# Fitting a Minibinder to a Fis Family Regulator

The starting design is a helical minibinder of 67 residues that lays its first two helices against a Fis family transcriptional regulator from Burkholderiaceae, possibly one domain of that protein.

Target: MLLPLPVARGRALSLENHLALATVRAGHGNPDQLCRLLQVVYLAFYLREETAAGAEIDPYRRAEAALDACIRRVKHHTPCLMLDLELAAVERVVVLHDQQLAGTSKHRYAQAWERLQRFIASQQRSPIPAIATGQ

Starting design: MPRPSLDDLRKEAVDFVEMYLKKFPNEGLPLAERVRRALREAYFYFVSSFGKEDVEKVFKEVLEKYE

Modelled complex:
């Protein structure tokens, strides 16, 4: 194992993510916070192999879909509010990411963050594989 | 690395409560209720890091300071 992510840093990142989710749950969210939460979901997706509990892709797909639905509603000039089921889907990933941050190395975290920055620059729609259609 | 202590848990819980109160300064609620909401938001994180028994003990202590 390479050098671990410092415990204090991992905790600070986790608590900032929960605070961001709390902001949206309280009805004080804005598009920037939805985008920040979406980036957390993608970062967690890139780190999915760090834990057995986080290895399945479906939780990340569900959290992405929840945030996309909320972002689409905001684009149609509605309040920046998430439904309870949407919040639960995002919270699931935030909690998985807590476990990833506790177990990851500095190097693996930096690699995931760099993958996120490349994804953002690419302007691709999603880094998460689509569900296979059974073709 | 030494196990996380109850003092570490107390410090982090108080720090998070202070961050939360700063972010939501005018909710029109009693201070104790605002603190309770803050602790509820981070509960799953703290339990995973420190264990359920310690978290519930410390959260009770932290909340009592504001009631």
């Amino acid at each position: 194992m390479l050098l671990p992510l410092p415990v204090a840093r991992g905790r600070a990142l986790s608590l900032e993510n929960h605070l961001a989710l709390a902001t949206v749950r309280a009805g004080h969210g804005n598009p920037d916070q939805l985008c920040r939460l979406l980036q957390v979901v993608y970062l967690a997706f890139y780190l999915r192999e760090e834990t057995a509990a986080g290895a399945e892709i479906d939780p990340y797909r569900r959290a992405e879909a929840a945030l996309d639905a909320c972002i689409r509603r905001v684009k149609h000039h509605t309040p920046c509010l998430m439904l309870d089921l949407e919040l639960a889907a995002v919270e699931r990933v935030v909690v998985l990411h807590d476990q990833q941050l506790a177990g990851t190395s500095k190097h693996r975290y930096a690699q995931a963050w760099e993958r996120l920055q490349r994804f953002i620059a690419s302007q691709q729609r999603s880094p998460i594989p689509a569900i296979a259609t059974g073709q | 690395m030494p196990r996380p202590s109850l003092d570490d848990l107390r410090k982090e819980a108080v720090d998070f409560v202070e961050m939360y109160l700063k972010k939501f300064p005018n909710e029109g609620l009693p201070l104790a209720e605002r603190v309770r909401r803050a602790l509820r938001e981070a509960y799953f994180y703290f339990v995973s890091s420190f264990g359920k028994e310690d978290v519930e003990k410390v959260f009770k202590e932290v909340l009592e300071k504001y009631e």

From binder helix 1, E12 forms a salt bridge with target R11, while F16, Y20 and K23 gather around target L19. F24, in the following loop, meets target T23 and H28. From binder helix 2, E41 pairs with target R25, Y45 lies against the target surface around H18, and F46 and F50 cover target L15 and R11 respectively.

Structures and outcomes alike are computed, not measured, and reflect how a prediction model rates each interface. Every candidate edits the reference, the best binder so far.

## Candidate 1

Problem: What does P to V at position 4 do?

Solution: It is predicted to be harmless but brings no gain, so the reference stays. Either loop residue only grazes target R11, and new contacts elsewhere, with target A22 and V95, make no evident difference.

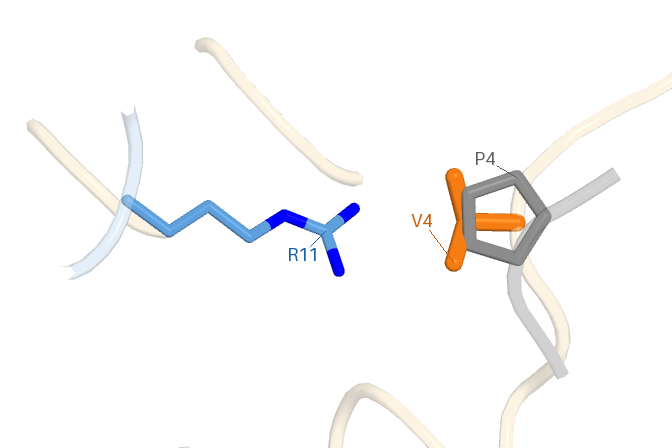
P to V at position 4 beside target R11, with the old side chain gray, the new one orange and target residues blue. Here and below, any dashes link polar atoms that lie close in one sampled model; only those that persist from model to model count as bonds in the text.

## Candidate 2

Problem: How does F to Y at position 24 fare?

Solution: It underperforms in silico. The loop's phenylalanine rests on target T23 and H28, where an added hydroxyl may be awkward, but the candidate cannot be placed reliably enough to tell.

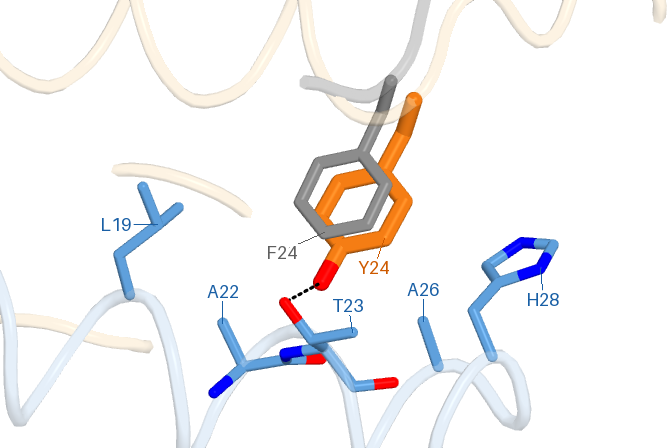
F to Y at position 24, near target A22, T23 and H28.

## Candidate 3

Problem: What follows from Y to W at position 45?

Solution: The modelled interface deteriorates. Tyrosine fits among target R11, S14, L15, H18 and D98. Tryptophan may be too bulky there, although its placement is uncertain.

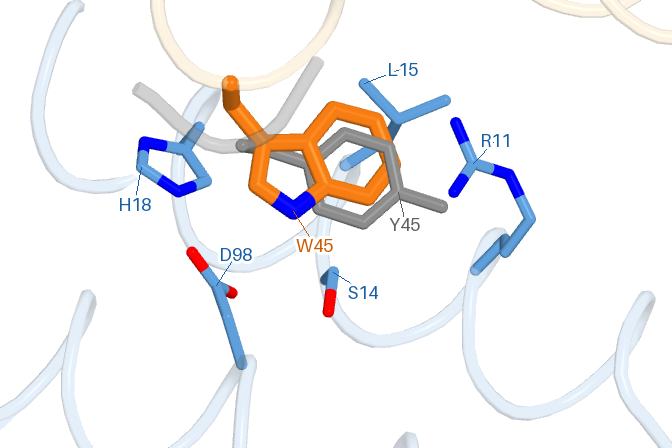
Y to W at position 45, among target R11, S14, L15, H18 and D98.

## Candidate 4

Problem: What about combining F to H at position 24, F to S at position 44 and E to L at position 61?

Solution: The candidate scores below the reference, with no dependable docking. Beforehand, binder F24 contacts target T23 and H28, binder F44 brushes target E91 and V95, and binder E61 has no steady partner. No single edit can be blamed.

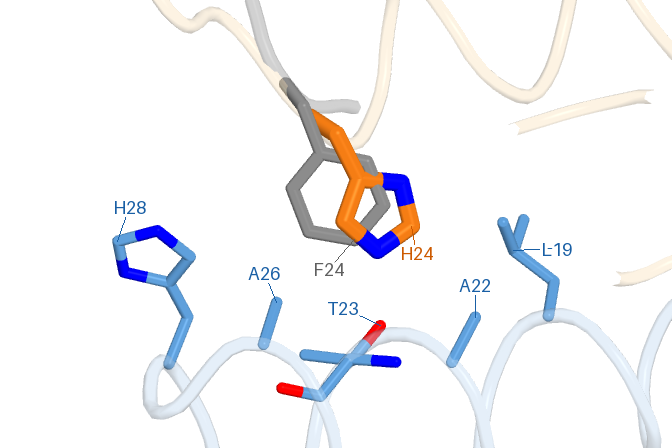
F to H at position 24, overlaid on the reference pose near target T23 and H28.

## Candidate 5

Problem: Does F to L at position 16 matter?

Solution: The edit is predicted to be harmful. The ring covers target L15 and L19, and the smaller leucine probably covers that hydrophobic patch less well. Its own contacts remain unresolved.

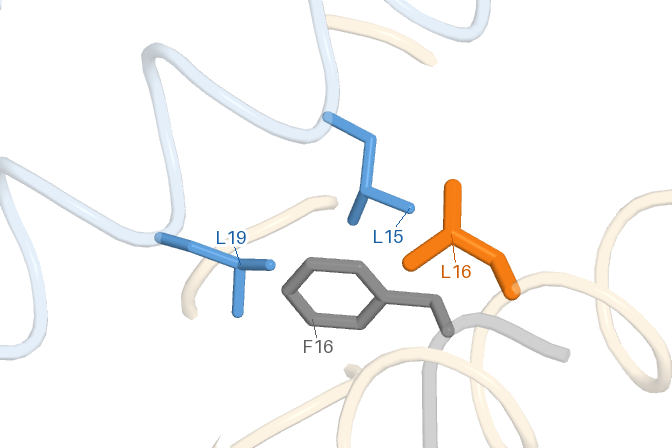
F to L at position 16, beside target L15 and L19.

## Candidate 6

Problem: What happens with E to Q at position 41?

Solution: This candidate underperforms in silico and has no trustworthy pose. Glutamate touches target A22 and pairs with target R25. Glutamine is similar in size but neutral, which suggests that the charge matters.

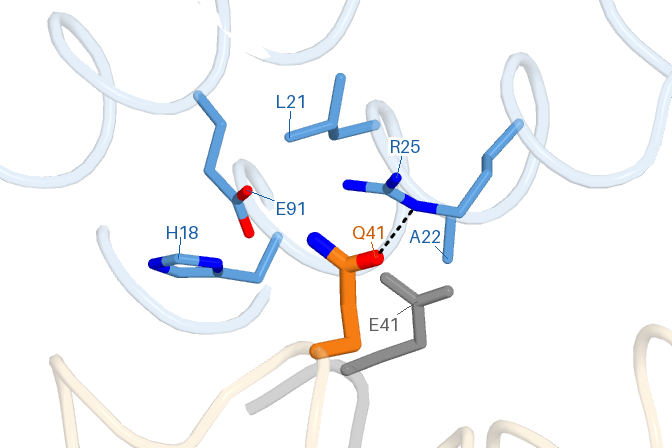
E to Q at position 41, near target H18, A22 and R25.

## Candidate 7

Problem: How do Y to M at position 20, K to W at position 23 and Y to Q at position 45 fare together?

Solution: They are predicted to be damaging. The first two alter residues lying on target L19, and the third removes the ring beside target H18. The new arrangement is uncertain, and the effects cannot be separated.

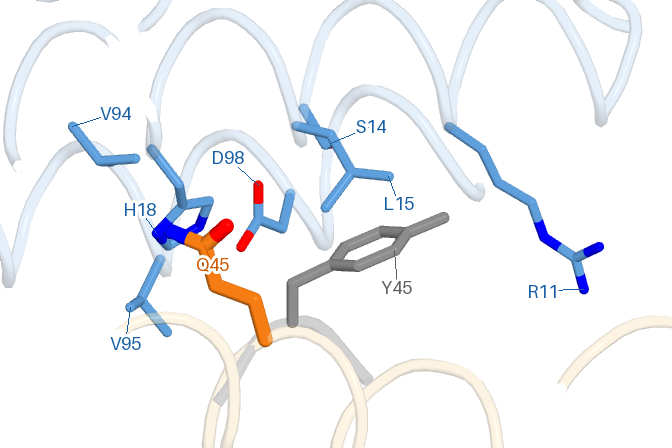
Y to Q at position 45, overlaid on the reference pose near target L15, H18 and D98.

## Candidate 8

Problem: And F to L at position 24, E to R at position 41 and F to E at position 44?

Solution: The modelled interface deteriorates, leaving no clear pose. Arginine would face target R25 with a like charge in place of a salt bridge. That is a plausible cause, though the other edits may contribute.

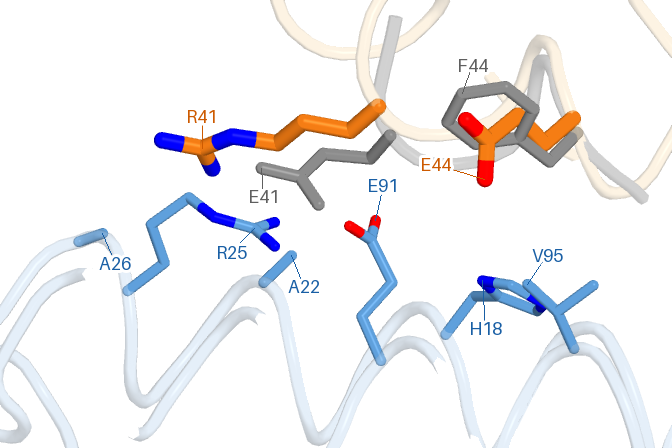
E to R at position 41 and F to E at position 44, overlaid on the reference pose near target R25, E91 and V95.

## Candidate 9

Problem: What does Y to L at position 20 change?

Solution: It scores below the reference, which is still the starting design. Tyrosine leans on target L19. Leucine may lack the reach, but there is no reliable geometry to check.

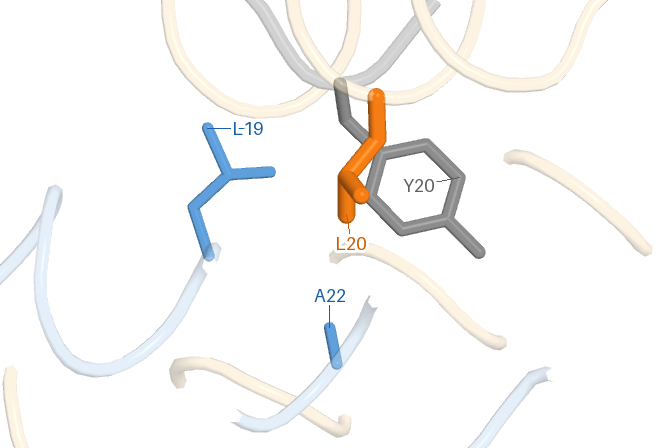
Y to L at position 20, beside target L19 and A22.

## Candidate 10

Problem: What should we expect of Y to F at position 45?

Solution: It greatly outperforms the reference in silico and replaces it. The ring keeps the same target neighbours, while binder S49 gains a hydrogen bond to target R11 and binder F24 reaches target A22. Given the tryptophan result, the site seems to favor a compact, nonpolar ring, perhaps because burying a hydroxyl is costly.

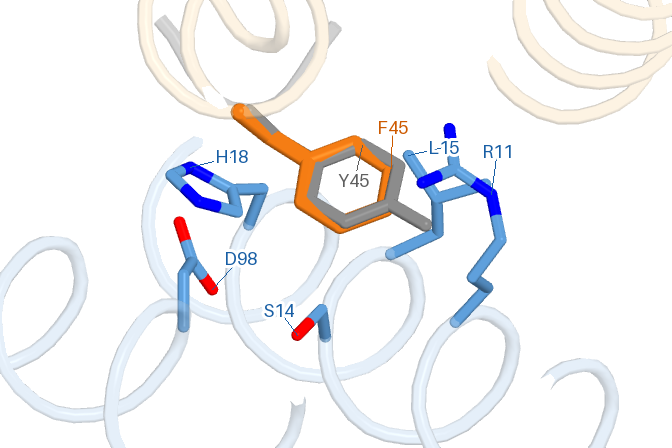
Y to F at position 45, among target R11, S14, L15, H18 and D98.

## Candidate 11

Problem: Where does F to V at position 24 lead?

Solution: The modelled interface improves, and the edit is carried forward. Phenylalanine presses on target A22, T23 and H28, whereas valine only skims target A22, T23 and A26. Binder P25 now meets target H28, so a smaller side chain may let the loop settle in a way tyrosine would not.

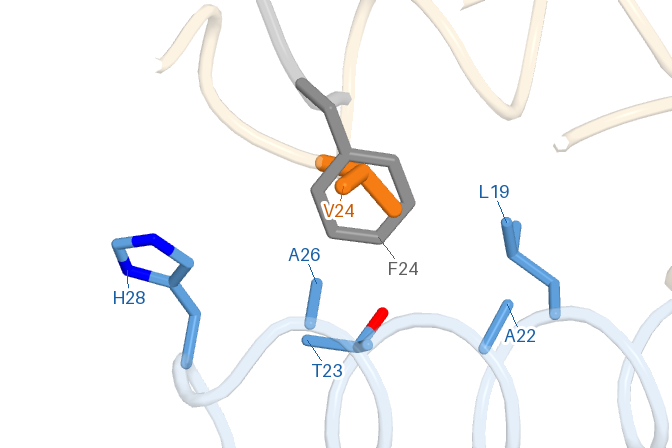
F to V at position 24, near target A22, T23, A26 and H28.

## Candidate 12

Problem: What comes of E to R at position 12, F to Y at position 16 and F to G at position 44?

Solution: The candidate scores far below the reference and sits differently. Position 12 loses its salt bridge to target R11, position 16 leaves target L15, H18 and L19 for target D32 and C35, and position 44 loses its faint touch on target V95. Charge repulsion may contribute, but no edit is isolated.

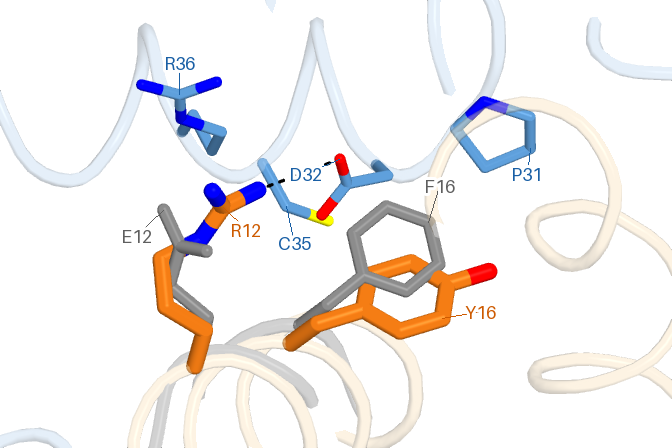
F to Y at position 16 and E to R at position 12, with the old binder overlaid on the new pose near target D32 and C35.

## Candidate 13

Problem: What comes of M to Q at position 19, A to S at position 32 and F to A at position 44?

Solution: Together they are predicted to be advantageous, and all enter the reference. Glutamine rests on target L19, which methionine only grazes, while binder S32 and A44 have no steady target partner. Binder V24 settles against target A26, and binder E41 loses both a backbone hydrogen bond to target H18 and a close approach to the like-charged target E91. Better packing and less repulsion could explain the gain, but the credit belongs to the set.

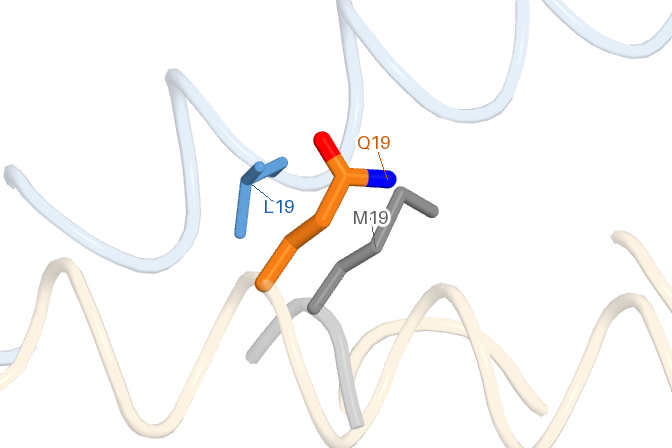
M to Q at position 19, beside target L19.

## Candidate 14

Problem: Does D to E at position 15 make a difference?

Solution: It scores about level with the reference and is not kept. Neither acid makes lasting contact with the target from this spot on helix 1.

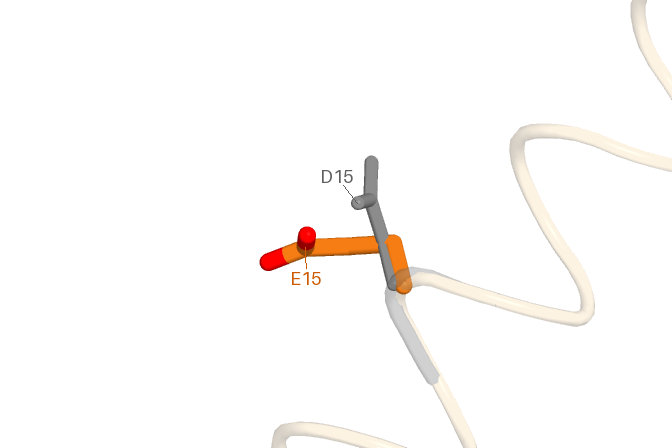
D to E at position 15, with no target residue close enough to draw.

## Candidate 15

Problem: How about F to L at position 46?

Solution: The edit is predicted to be very damaging. Phenylalanine sits on target L15, whereas leucine meets target L83 in a different pose. The ring probably helps hold helix 2 in register.

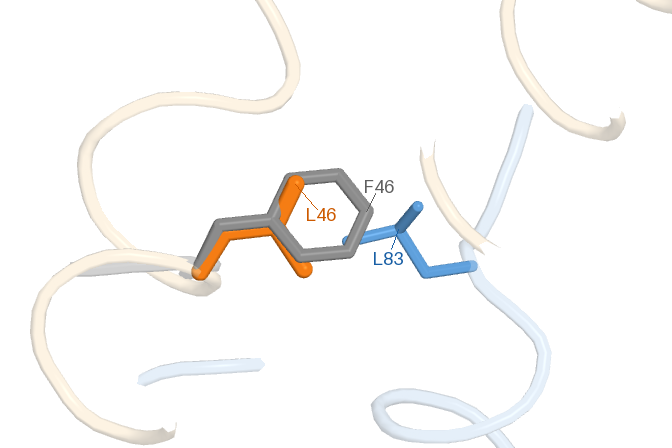
F to L at position 46, with the old binder overlaid on the new pose near target L83.

## Candidate 16

Problem: What does S to A at position 48 do?

Solution: It is predicted to be tolerated, with no gain, and the reference stands. Neither residue steadily engages the target, and a new contact between binder M1 and target P4 adds nothing evident.

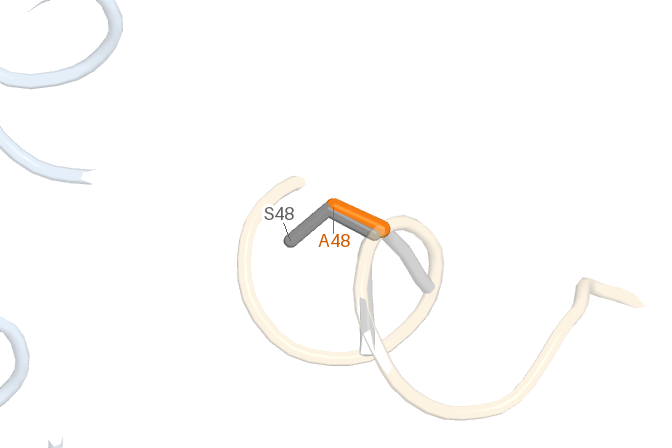
S to A at position 48, with no target residue in drawing range.

## Candidate 17

Problem: How does K to R at position 60 fare?

Solution: The modelled interface is essentially unchanged, so the edit is left behind. This helix 3 position has no steady target contact either way, although binder P4 now rests on target R11.

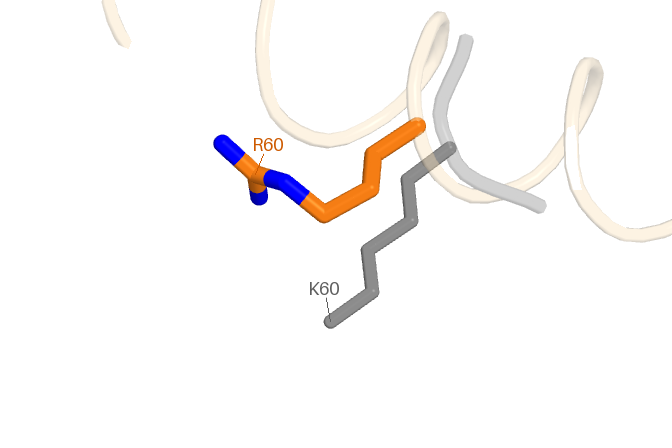
K to R at position 60, with no target residue near enough to show.

## What the target asks of a binder

The best design is candidate 13, which scores far above the start and has a confidently predicted interface. It carries Q19, V24, S32, A44 and F45.

Final design: MPRPSLDDLRKEAVDFVEQYLKKVPNEGLPLSERVRRALREAYAFFVSSFGKEDVEKVFKEVLEKYE

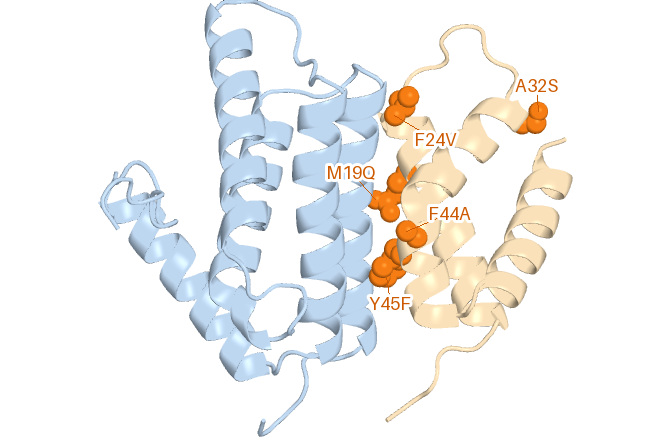
The final complex, with the target pale blue, the binder pale orange and side chains that differ from the start as orange spheres.

The predictions favor an aromatic core, binder F16, Y20, F45 and F46, over the target helix bearing L15, H18 and L19. Acids flank it, with binder E12 pairing with target R11 and binder E41 with target R25, although only position 41 is tested alone. Binder S49 and F50 also engage target R11, and binder Q19 and K23 help cover target L19. In the binder loop, valine is preferred to a ring at position 24, with P25 and E27 meeting target H28.

The same predictions argue against leucine at positions 16, 20 and 46, against tyrosine at position 24, and against removing the negative charges that face the target's arginines. At position 45, they favor a plain phenyl ring, without a hydroxyl or extra bulk.